Target sequence (biotin attachment protein from Actinomycetota, possibly a single domain): MAVVDVTLPKWGMTMQEGTVQGWLKQVGDPVAEGDAIAEVETEKAIAEVEAPVGGTLVELLVEGGTTVDVGTVIARIEESA

Starting antibody Fv (VH and VL): VH: QVQLVQSGAEVKKPGSSVKVSCKASGGPIINLYISWVRQAPGQGLEWMGWIVGRTGRTNYAQKFQGRVIITADESSNTAYMELNSLKSEDTAVYYCAKIAKVKEDGHPTILVLFFDIWGQGTMVTVSS VL: DIVLTQTPLSLPVSLGDQASISCRSSQSSDDPAFPLYAHWYLQKPGQSPKLLIYKTSNRASGVPDRFSGSGSGTDFTLKISRVEAEDLGVYFCSQLGDGLPFTFGAGTKLELK

Predicted complex (target, then binder):
């Protein structure tokens, strides 16, 4: 089994941080690659974080309303075989 | 479809506070972003702030920072806007409005935000 | 903050006329990941505002096809091909620019001659 980190993406050239506004999936939920799993507020816009792989969402590492840096691991997915 | 119903008109004295309610139906408030927008008589629209229903996180326009408090209550499915230290220039109709989110064409994870559903408005009159 | 300048502020028409309303933004986007859009609302007399056009050119549900929006950069336009009595009221453009806050134009009152 592989556990894949989901990191806060960089959406804009100057983006350094974002605030997780809310989770669209819960721990234990199945996800497909490309599914929206979080909404993130950046300085300029709201954006969706997509699952990088299909599998099961196993961890949420950032509480809603928390600001983190680009590249921070915010969730983990156990990849399906 | 979501609907927003606001509390009734209020007459207030300068220096007091007002709390306007905005009850959502047709969907849970925790899935909504609710904005408050006001309109002085004969004037345009002015965004005051919003709340993220799921987290309770708020953002306020600089003009209202320190005087406005926006909250949401999941159990009653209702958002509230409280404006403190009222002045005569705060006389206005106060609207709650739901944020709609659609994907940006060129960057499909970026969301474009606008107001798709408005409450009926609440007249707040501040006079001596 | 973005300033949206609407022209004209008052637009007297006869029923059946074409109407055109301009909204000019004080800013354009300097990041291609975050293009700017205009949104349009109609406030009929005694009513709350209602969405007409979102994301510059998309009609909201139930909005007749006589309404169209266009524009890019800093210049946005709302057109009504044939004005009907139910179209009278005040039209506002709006933008979420380079982050919060949302801003609105001053409004354009569409009224009978």
């Amino acid at each position: 089994m592989a556990v894949v980190d989901v990191t806060l993406p960089k959406w804009g050239m100057t983006m350094q941080e974002g605030t997780v506004q809310g989770w669209l999936k819960q721990v234990g939920d199945p996800v497909a690659e490309g599914d929206a799993i979080a909404e993130v507020e950046t300085e300029k816009a709201i954006a969706e974080v997509e699952a990088p792989v299909g599998g099961t969402l196993v961890e949420l590492l950032v509480e809603g309303g928390t600001t983190v840096d680009v590249g921070t691991v915010i969730a983990r997915i156990e990849e399906s075989a | 479809q979501v609907q927003l119903v606001q509390s009734g008109a209020e007459v207030k004295k300068p220096g007091s506070s007002v709390k306007v309610s905005c009850k959502a139906s047709g969907g849970p408030i925790i899935n909504l972003y609710i904005s408050w927008v006001r309109q002085a008589p004969g004037q345009g629209l002015e965004w005051m702030g919003w709340i993220v229903g799921r987290t309770g996180r708020t953002n306020y326009a600089q003009k209202f920072q320190g005087r406005v408090i926006i909250t949401a209550d999941e159990s009653s499915n209702t958002a509230y806007m409280e404006l403190n230290s009222l002045k005569s220039e705060d006389t206005a109709v106060y609207y709650c409005a739901k944020i709609a989110k659609v994907k940006e064409d060129g960057h499909p994870t970026i969301l474009v935000l606008f107001f798709d559903i408005w409450g009926q408005g609440t007249m707040v009159t501040v006079s001596s | 903050d973005i300033v949206l300048t609407q022209t004209p502020l008052s637009l007297p028409v006869s029923l059946g006329d074409q109407a055109s309303i301009s909204c000019r933004s004080s800013q354009s986007s300097d990041d291609p990941a975050f293009p700017l859009y205009a949104h349009w609302y109609l406030q009929k007399p005694g009513q709350s505002p209602k969405l007409l056009i979102y994301k510059t050119s998309n009609r909201a549900s139930g909005v007749p096809d006589r309404f169209s929006g266009s524009g890019s950069g800093t210049d946005f336009t709302l057109k009504i091909s044939r004005v009907e009595a139910e179209d009278l009221g005040v039209y506002f453009c709006s933008q979420l620019g380079d982050g919060l806050p949302f801003t609105f134009g001053a409004g354009t009152k569409l009224e009978l001659k």

The site comprised target strand residues including Thr19, Gln21, Glu39, Glu41, Ile46, Glu48 and Glu50, and loops containing Trp11 to Met13, Glu43 to Ala45, and Gly64. All structures and binding outcomes described here were computed, not measured. Numbering is sequential along each chain rather than by an antibody scheme, and residues without a heavy-chain or light-chain label belong to the target.

## Mutant 1: heavy-chain I110F

Heavy-chain Ile110, in CDR-H3, rested against Trp11. The predicted consequence of I110F was weakened binding. The phenylalanine reached both Trp11 and Ala47, but the hydrogen bonds from heavy-chain Thr109 to Trp11 and from light-chain Asp31 to the Met13 backbone disappeared, as did the contact of light-chain Phe34 with Trp11. The larger ring probably crowded its neighbours.

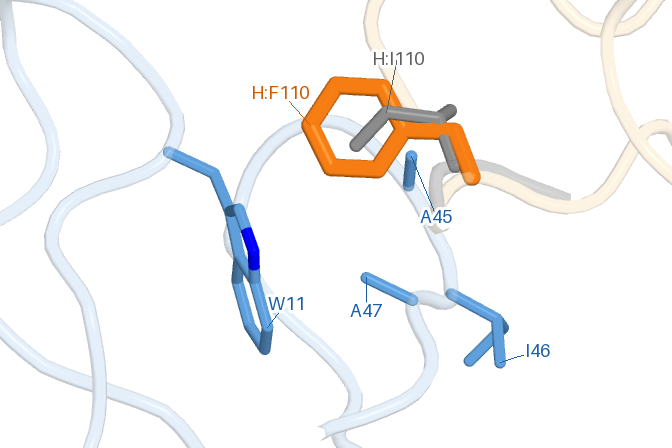
Heavy-chain I110F near Trp11 and Ala47, with the old side chain in gray, the new one in orange and target residues in blue. Dashes in these pictures mark polar contacts in a single prediction; only those that persist from model to model count as bonds in the text.

## Mutant 2: heavy-chain N59T

Heavy-chain Asn59, in CDR-H2, only grazed Glu41. The N59T mutant was predicted to bind about as well as the working design and was not adopted. Threonine made the same marginal contact, suggesting that neither polar side chain contributed much.

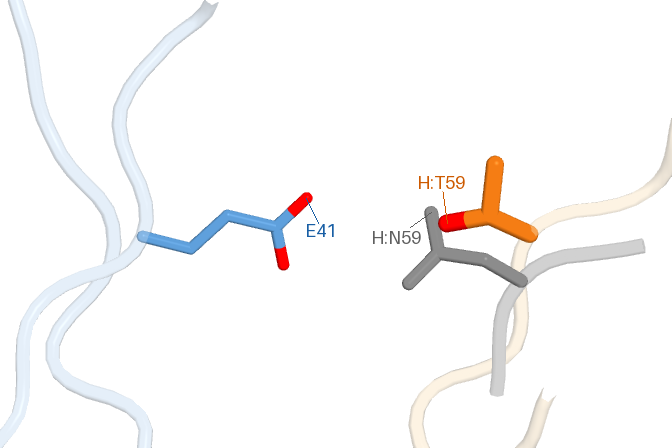
Heavy-chain N59T beside Glu41.

## Mutant 3: heavy-chain T109G and I110V

Heavy-chain Thr109 hydrogen-bonded to Trp11, paired backbone to backbone with Glu48 and lay against Glu50, while heavy-chain Ile110 contacted Trp11. The computed effect of T109G with I110V on binding was positive, and this mutant became the working design.

The glycine kept the Glu48 pairing and bonded to Glu50 through its backbone, and the valine stayed on Trp11. Heavy-chain Tyr33 gained packing against Glu39, and light-chain Asp31 against Gly12. Smaller residues may have let CDR-H3 settle against the target strand, although neither change could be credited alone.

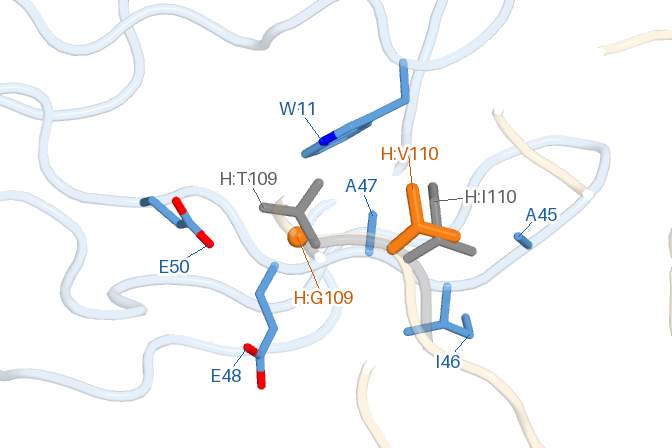
Heavy-chain T109G and I110V near Trp11, Glu48 and Glu50.

## Mutant 4: light-chain D31P

Light-chain Asp31, in CDR-L1, touched Gly12 and Met13 and hydrogen-bonded to the Met13 backbone. Given D31P, the mutant was expected to fall short of the working design in binding. Proline made no lasting target contact, light-chain Phe34 left Gly12, and heavy-chain Tyr33 left Ile46. A carboxylate can accept a hydrogen bond from a backbone amide, whereas proline's side chain cannot, so the loop probably lost an anchor.

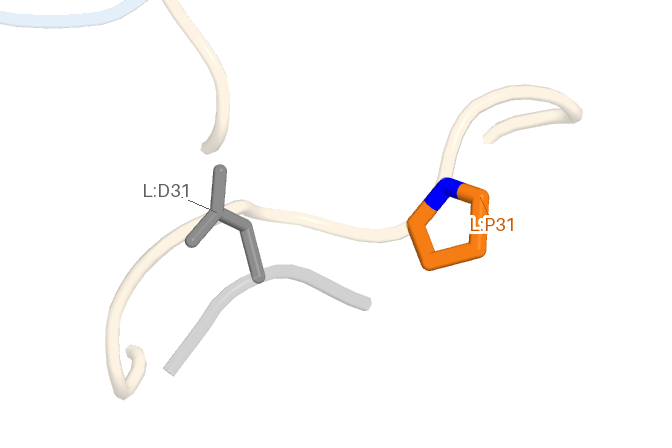
Light-chain D31P, with the old binder overlaid on the new pose and no target residue near enough to draw.

## Mutant 5: heavy-chain R57Y

Heavy-chain Arg57, in CDR-H2, lay against Thr19 and formed a salt bridge with Glu41. Predicted affinity with R57Y declined from that of the working design. The tyrosine contacted Gln21 and Gly65 instead, and heavy-chain Tyr33 lost Ile46. Neutral aromatic packing apparently did not replace a charge pair on this acidic surface.

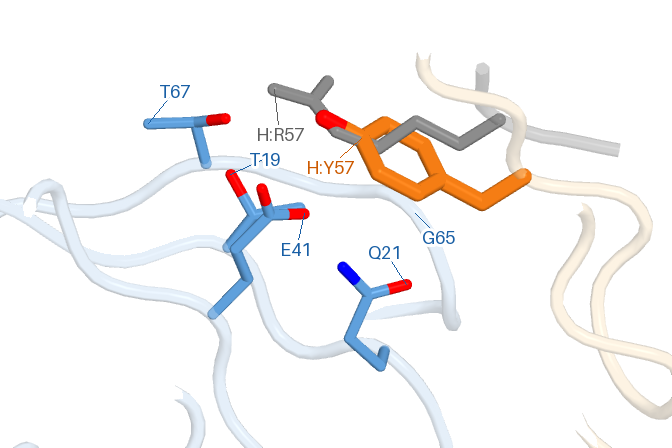
Heavy-chain R57Y among Thr19, Gln21, Glu41 and Gly65.

## Mutant 6: heavy-chain P108R

Heavy-chain Pro108, in CDR-H3, brushed Trp11 and Glu50. In the prediction, P108R made the antibody neither appreciably tighter nor looser, and it was not kept. The arginine formed a salt bridge with Glu50 and a backbone hydrogen bond to Trp11, but heavy-chain Gly109 lost its bond to Glu50. The gains and the loss may have cancelled.

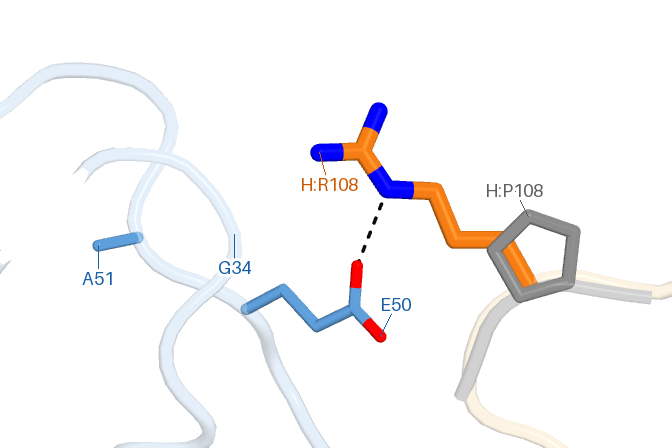
Heavy-chain P108R near Glu50 and Ala51.

## Mutant 7: heavy-chain E104S

Heavy-chain Glu104, in CDR-H3, had no persistent target contact. The predicted consequence of E104S was strengthened binding, and the change was carried forward. The serine also made no steady contact. Heavy-chain His107 came to rest on Trp11, while the heavy-chain Gly109 bond to Glu50 and the light-chain Asp31 contact with Gly12 were lost. These shifts did not clearly explain the gain, but removing a negative charge may have eased repulsion from the acidic target.

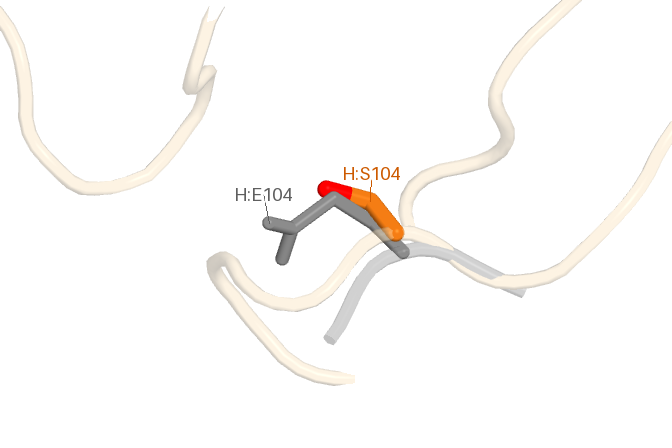
Heavy-chain E104S, with no target residue near enough to draw.

## Mutant 8: heavy-chain R57K and light-chain D31T

Heavy-chain Arg57 engaged Thr19 and Glu41, and light-chain Asp31 held Met13. With R57K and D31T together, predicted binding was far worse than that of the working design. The lysine preserved both of arginine's interactions, but the threonine made no stable contact. Light-chain Asp30 also lost its salt bridge to Lys44, and light-chain Phe34 lost Gly12. This pattern pointed to D31T, though the two changes were not separated.

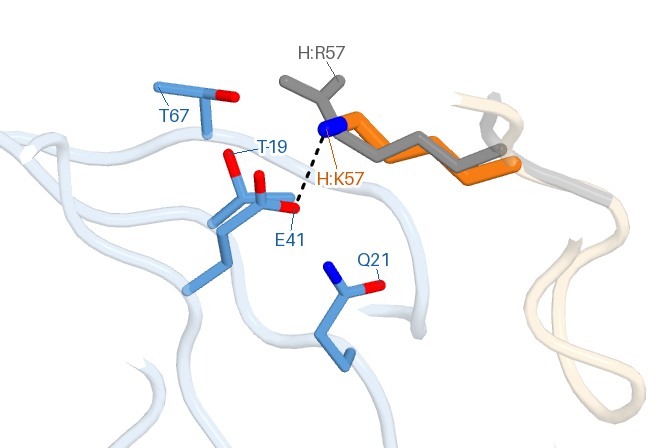
Heavy-chain R57K near Thr19 and Glu41.

## Mutant 9: heavy-chain K101A and P108A

Heavy-chain Lys101, in CDR-H3, lay against Glu39 and formed a salt bridge with it, while the backbone of heavy-chain Pro108 now bonded to Trp11. The computed effect of K101A with P108A on binding was strongly negative.

Heavy-chain Ala108 kept the backbone bond, whereas heavy-chain Ala101 lost hold of the target. The Lys44 salt bridge passed from light-chain Asp30 to light-chain Asp31, which no longer packed against Met13, and heavy-chain Thr55 left Gln21. Losing the Glu39 charge pair was a plausible cause, but P108A may have contributed.

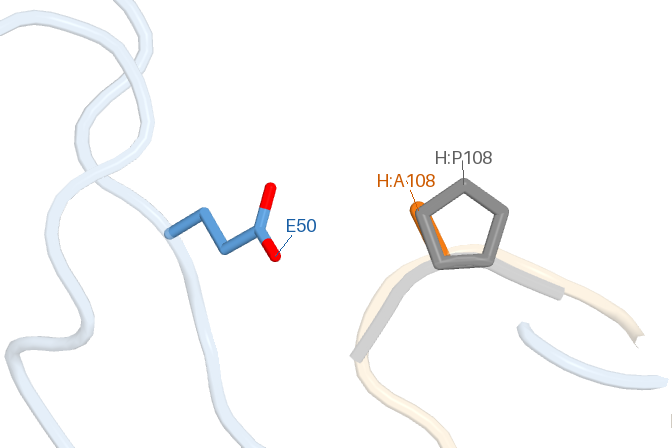
Heavy-chain P108A near Glu50.

## Mutant 10: heavy-chain S104D and G109S

Heavy-chain Ser104 had no steady target contact, and heavy-chain Gly109 paired with the Glu48 backbone. Given S104D and G109S, the mutant was expected to bind far less well than the working design.

The aspartate stayed clear of the target. The new serine kept the pairing, touched Trp11 and hydrogen-bonded to Glu50, but heavy-chain His107 and heavy-chain Pro108 both lost Trp11, and light-chain Phe34 lost Lys44. The restored negative charge, the added side chain or both may have displaced the loop.

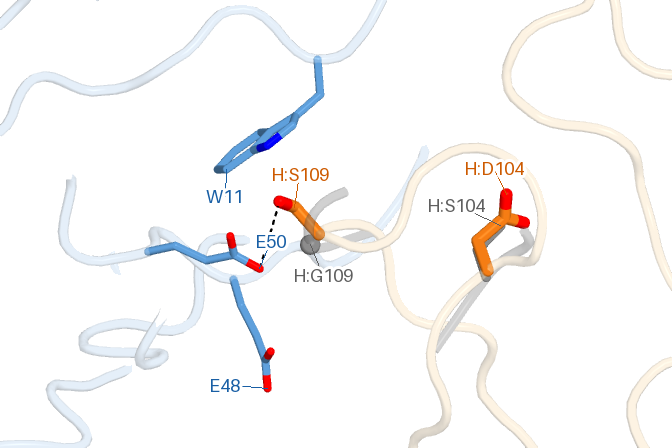
Heavy-chain G109S and S104D, with Trp11, Glu48 and Glu50.

## Mutant 11: heavy-chain L113F

Heavy-chain Leu113, in CDR-H3, packed against Ile46. Predicted affinity with L113F fell steeply below that of the working design. The phenylalanine still touched Ile46, but heavy-chain Tyr33 no longer did, and heavy-chain Thr55 lost Gln21. The ring was probably too bulky for the space shared around Ile46.

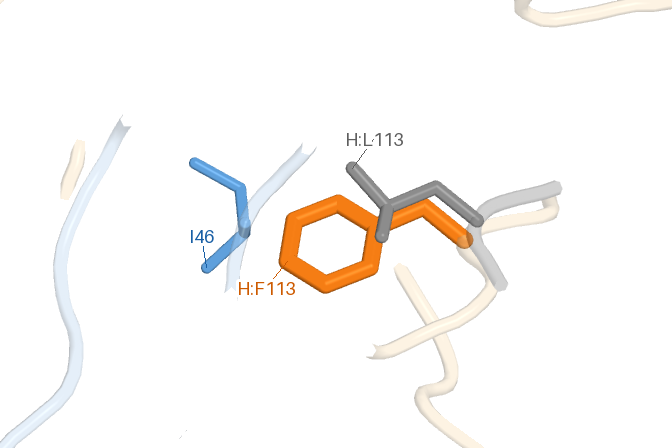
Heavy-chain L113F against Ile46.

## Mutant 12: light-chain D31L

Light-chain Asp31 lay against Met13 and hydrogen-bonded to its backbone. D31L was predicted to make the antibody a much looser binder. Leucine only skimmed Met13, light-chain Asp30 lost Lys44, and light-chain Phe34 lost Lys44 and Ala45. Heavy-chain gains at Gln21, Ala47 and Glu50 did not appear to compensate. As with proline and threonine, the missing hydrogen bond seemed to unsettle CDR-L1.

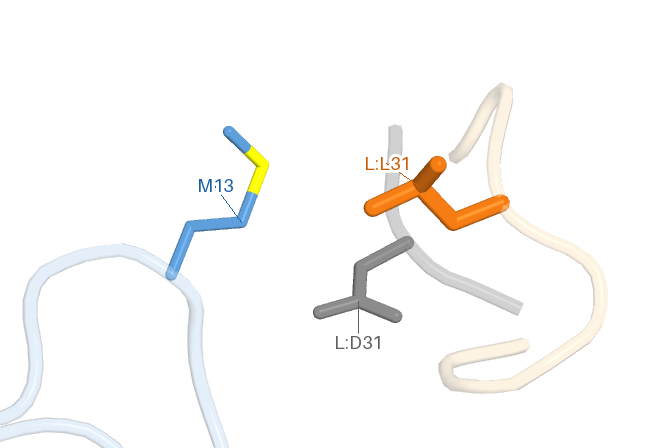
Light-chain D31L near Met13, with the old binder overlaid on the new pose.

## Mutant 13: heavy-chain L111V

Heavy-chain Leu111, in CDR-H3, paired with the Ile46 backbone and packed against Ile46 and Glu48. The predicted consequence of L111V was greatly weakened binding. Valine retained these interactions, but heavy-chain Tyr33 lost Ile46, and heavy-chain Lys101 stopped packing against Glu39 while gaining a salt bridge to Glu48. The shorter, beta-branched side chain may have supported its neighbours poorly, although the contacts did not fully explain so large a drop.

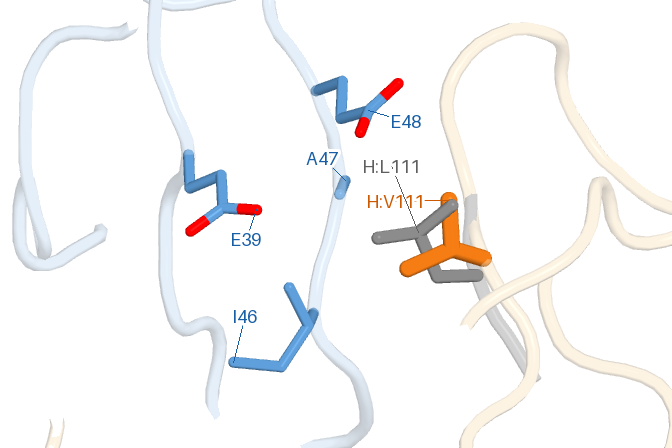
Heavy-chain L111V near Glu39, Ile46 and Glu48.

## Mutant 14: light-chain D30E

Light-chain Asp30, in CDR-L1, formed a salt bridge with Lys44. The D30E mutant was predicted to be roughly equivalent to the working design in binding and was set aside. The glutamate gave up the bridge and just reached Met13, suggesting that this charge pair was dispensable.

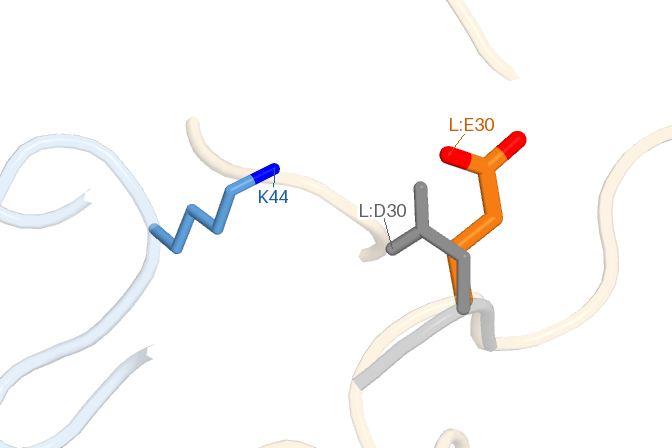
Light-chain D30E with Lys44.

## Mutant 15: heavy-chain K101Q

Heavy-chain Lys101 engaged Glu39 through both packing and a salt bridge. The computed effect of K101Q on binding was negative. Glutamine made only glancing contact with Glu39 and Ile46, and heavy-chain Tyr33 lost Ile46. In agreement with the alanine-containing mutant, this suggested that the position needed a positive charge, not just a long polar side chain.

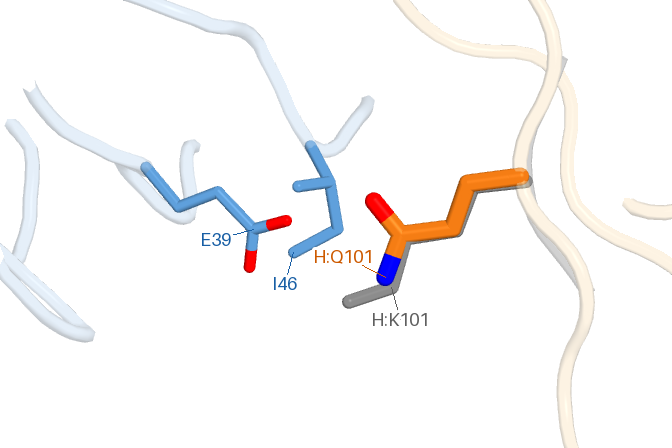
Heavy-chain K101Q near Glu39 and Ile46.

## Mutant 16: light-chain P101K

Light-chain Pro101, in CDR-L3, made no consistent target contact. Given P101K, the mutant was expected to surpass the working design in binding, and the change was retained.

The lysine made no steady contact either, but light-chain Gly99 gained backbone hydrogen bonds to Glu43, and light-chain Asp98 came close to that like-charged residue. Heavy-chain Tyr33 and heavy-chain Lys101 lost packing against Glu39, and heavy-chain Trp50 lost Ile46. Removing proline may have freed CDR-L3 to meet the target loop, and the added positive charge may also have helped.

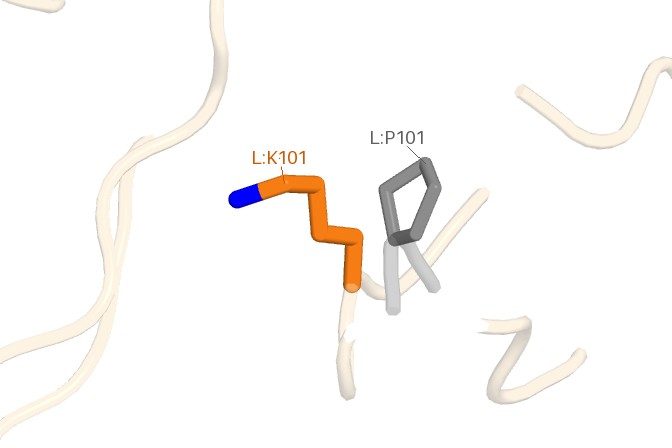
Light-chain P101K, with no target residue near enough to draw.

## Final design and target preferences

The best design combined heavy-chain E104S, T109G and I110V with light-chain P101K. It was predicted to bind far better than the starting antibody, with a confidently modelled interface.

Final sequence: VH: QVQLVQSGAEVKKPGSSVKVSCKASGGPIINLYISWVRQAPGQGLEWMGWIVGRTGRTNYAQKFQGRVIITADESSNTAYMELNSLKSEDTAVYYCAKIAKVKSDGHPGVLVLFFDIWGQGTMVTVSS VL: DIVLTQTPLSLPVSLGDQASISCRSSQSSDDPAFPLYAHWYLQKPGQSPKLLIYKTSNRASGVPDRFSGSGSGTDFTLKISRVEAEDLGVYFCSQLGDGLKFTFGAGTKLELK

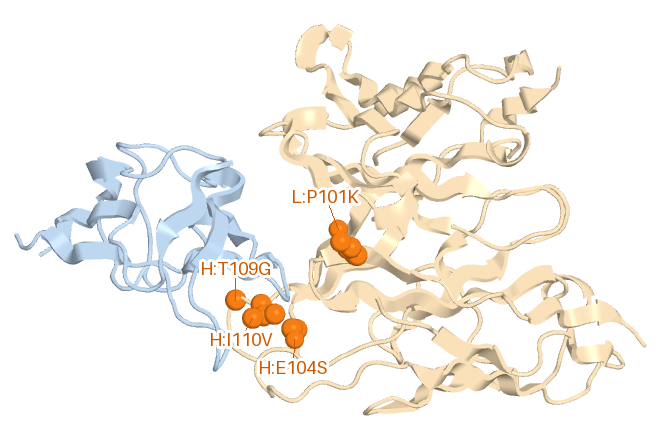
The final complex, with the target in pale blue, the binder in pale orange and side chains differing from the start as orange spheres.

The predictions favored a CDR-H3 that paired with the target strand, through the backbones of heavy-chain Gly109 at Glu48 and heavy-chain Leu111 at Ile46. Leucine suited heavy-chain positions 111 and 113 around Ile46. Beside Trp11, compact residues were preferred at heavy-chain positions 109 and 110, with glycine and valine supported as a pair.

Positive side chains were favored at heavy-chain position 101, facing Glu39, and heavy-chain position 57, facing Glu41. Light-chain position 31 called for aspartate to bond to the Met13 backbone, with light-chain Phe34 covering Trp11, Gly12, Lys44 and Ala45 nearby. Away from direct contact, serine was preferred at heavy-chain position 104 and lysine at light-chain position 101, both making the binder less negative. Heavy-chain positions 59 and 108 and light-chain position 30 tolerated the single changes tried.

The predictions argued against phenylalanine at heavy-chain position 110 or 113, shortening heavy-chain Leu111, neutralizing either basic anchor, replacing light-chain Asp31 and, less certainly, returning an acidic residue to heavy-chain position 104.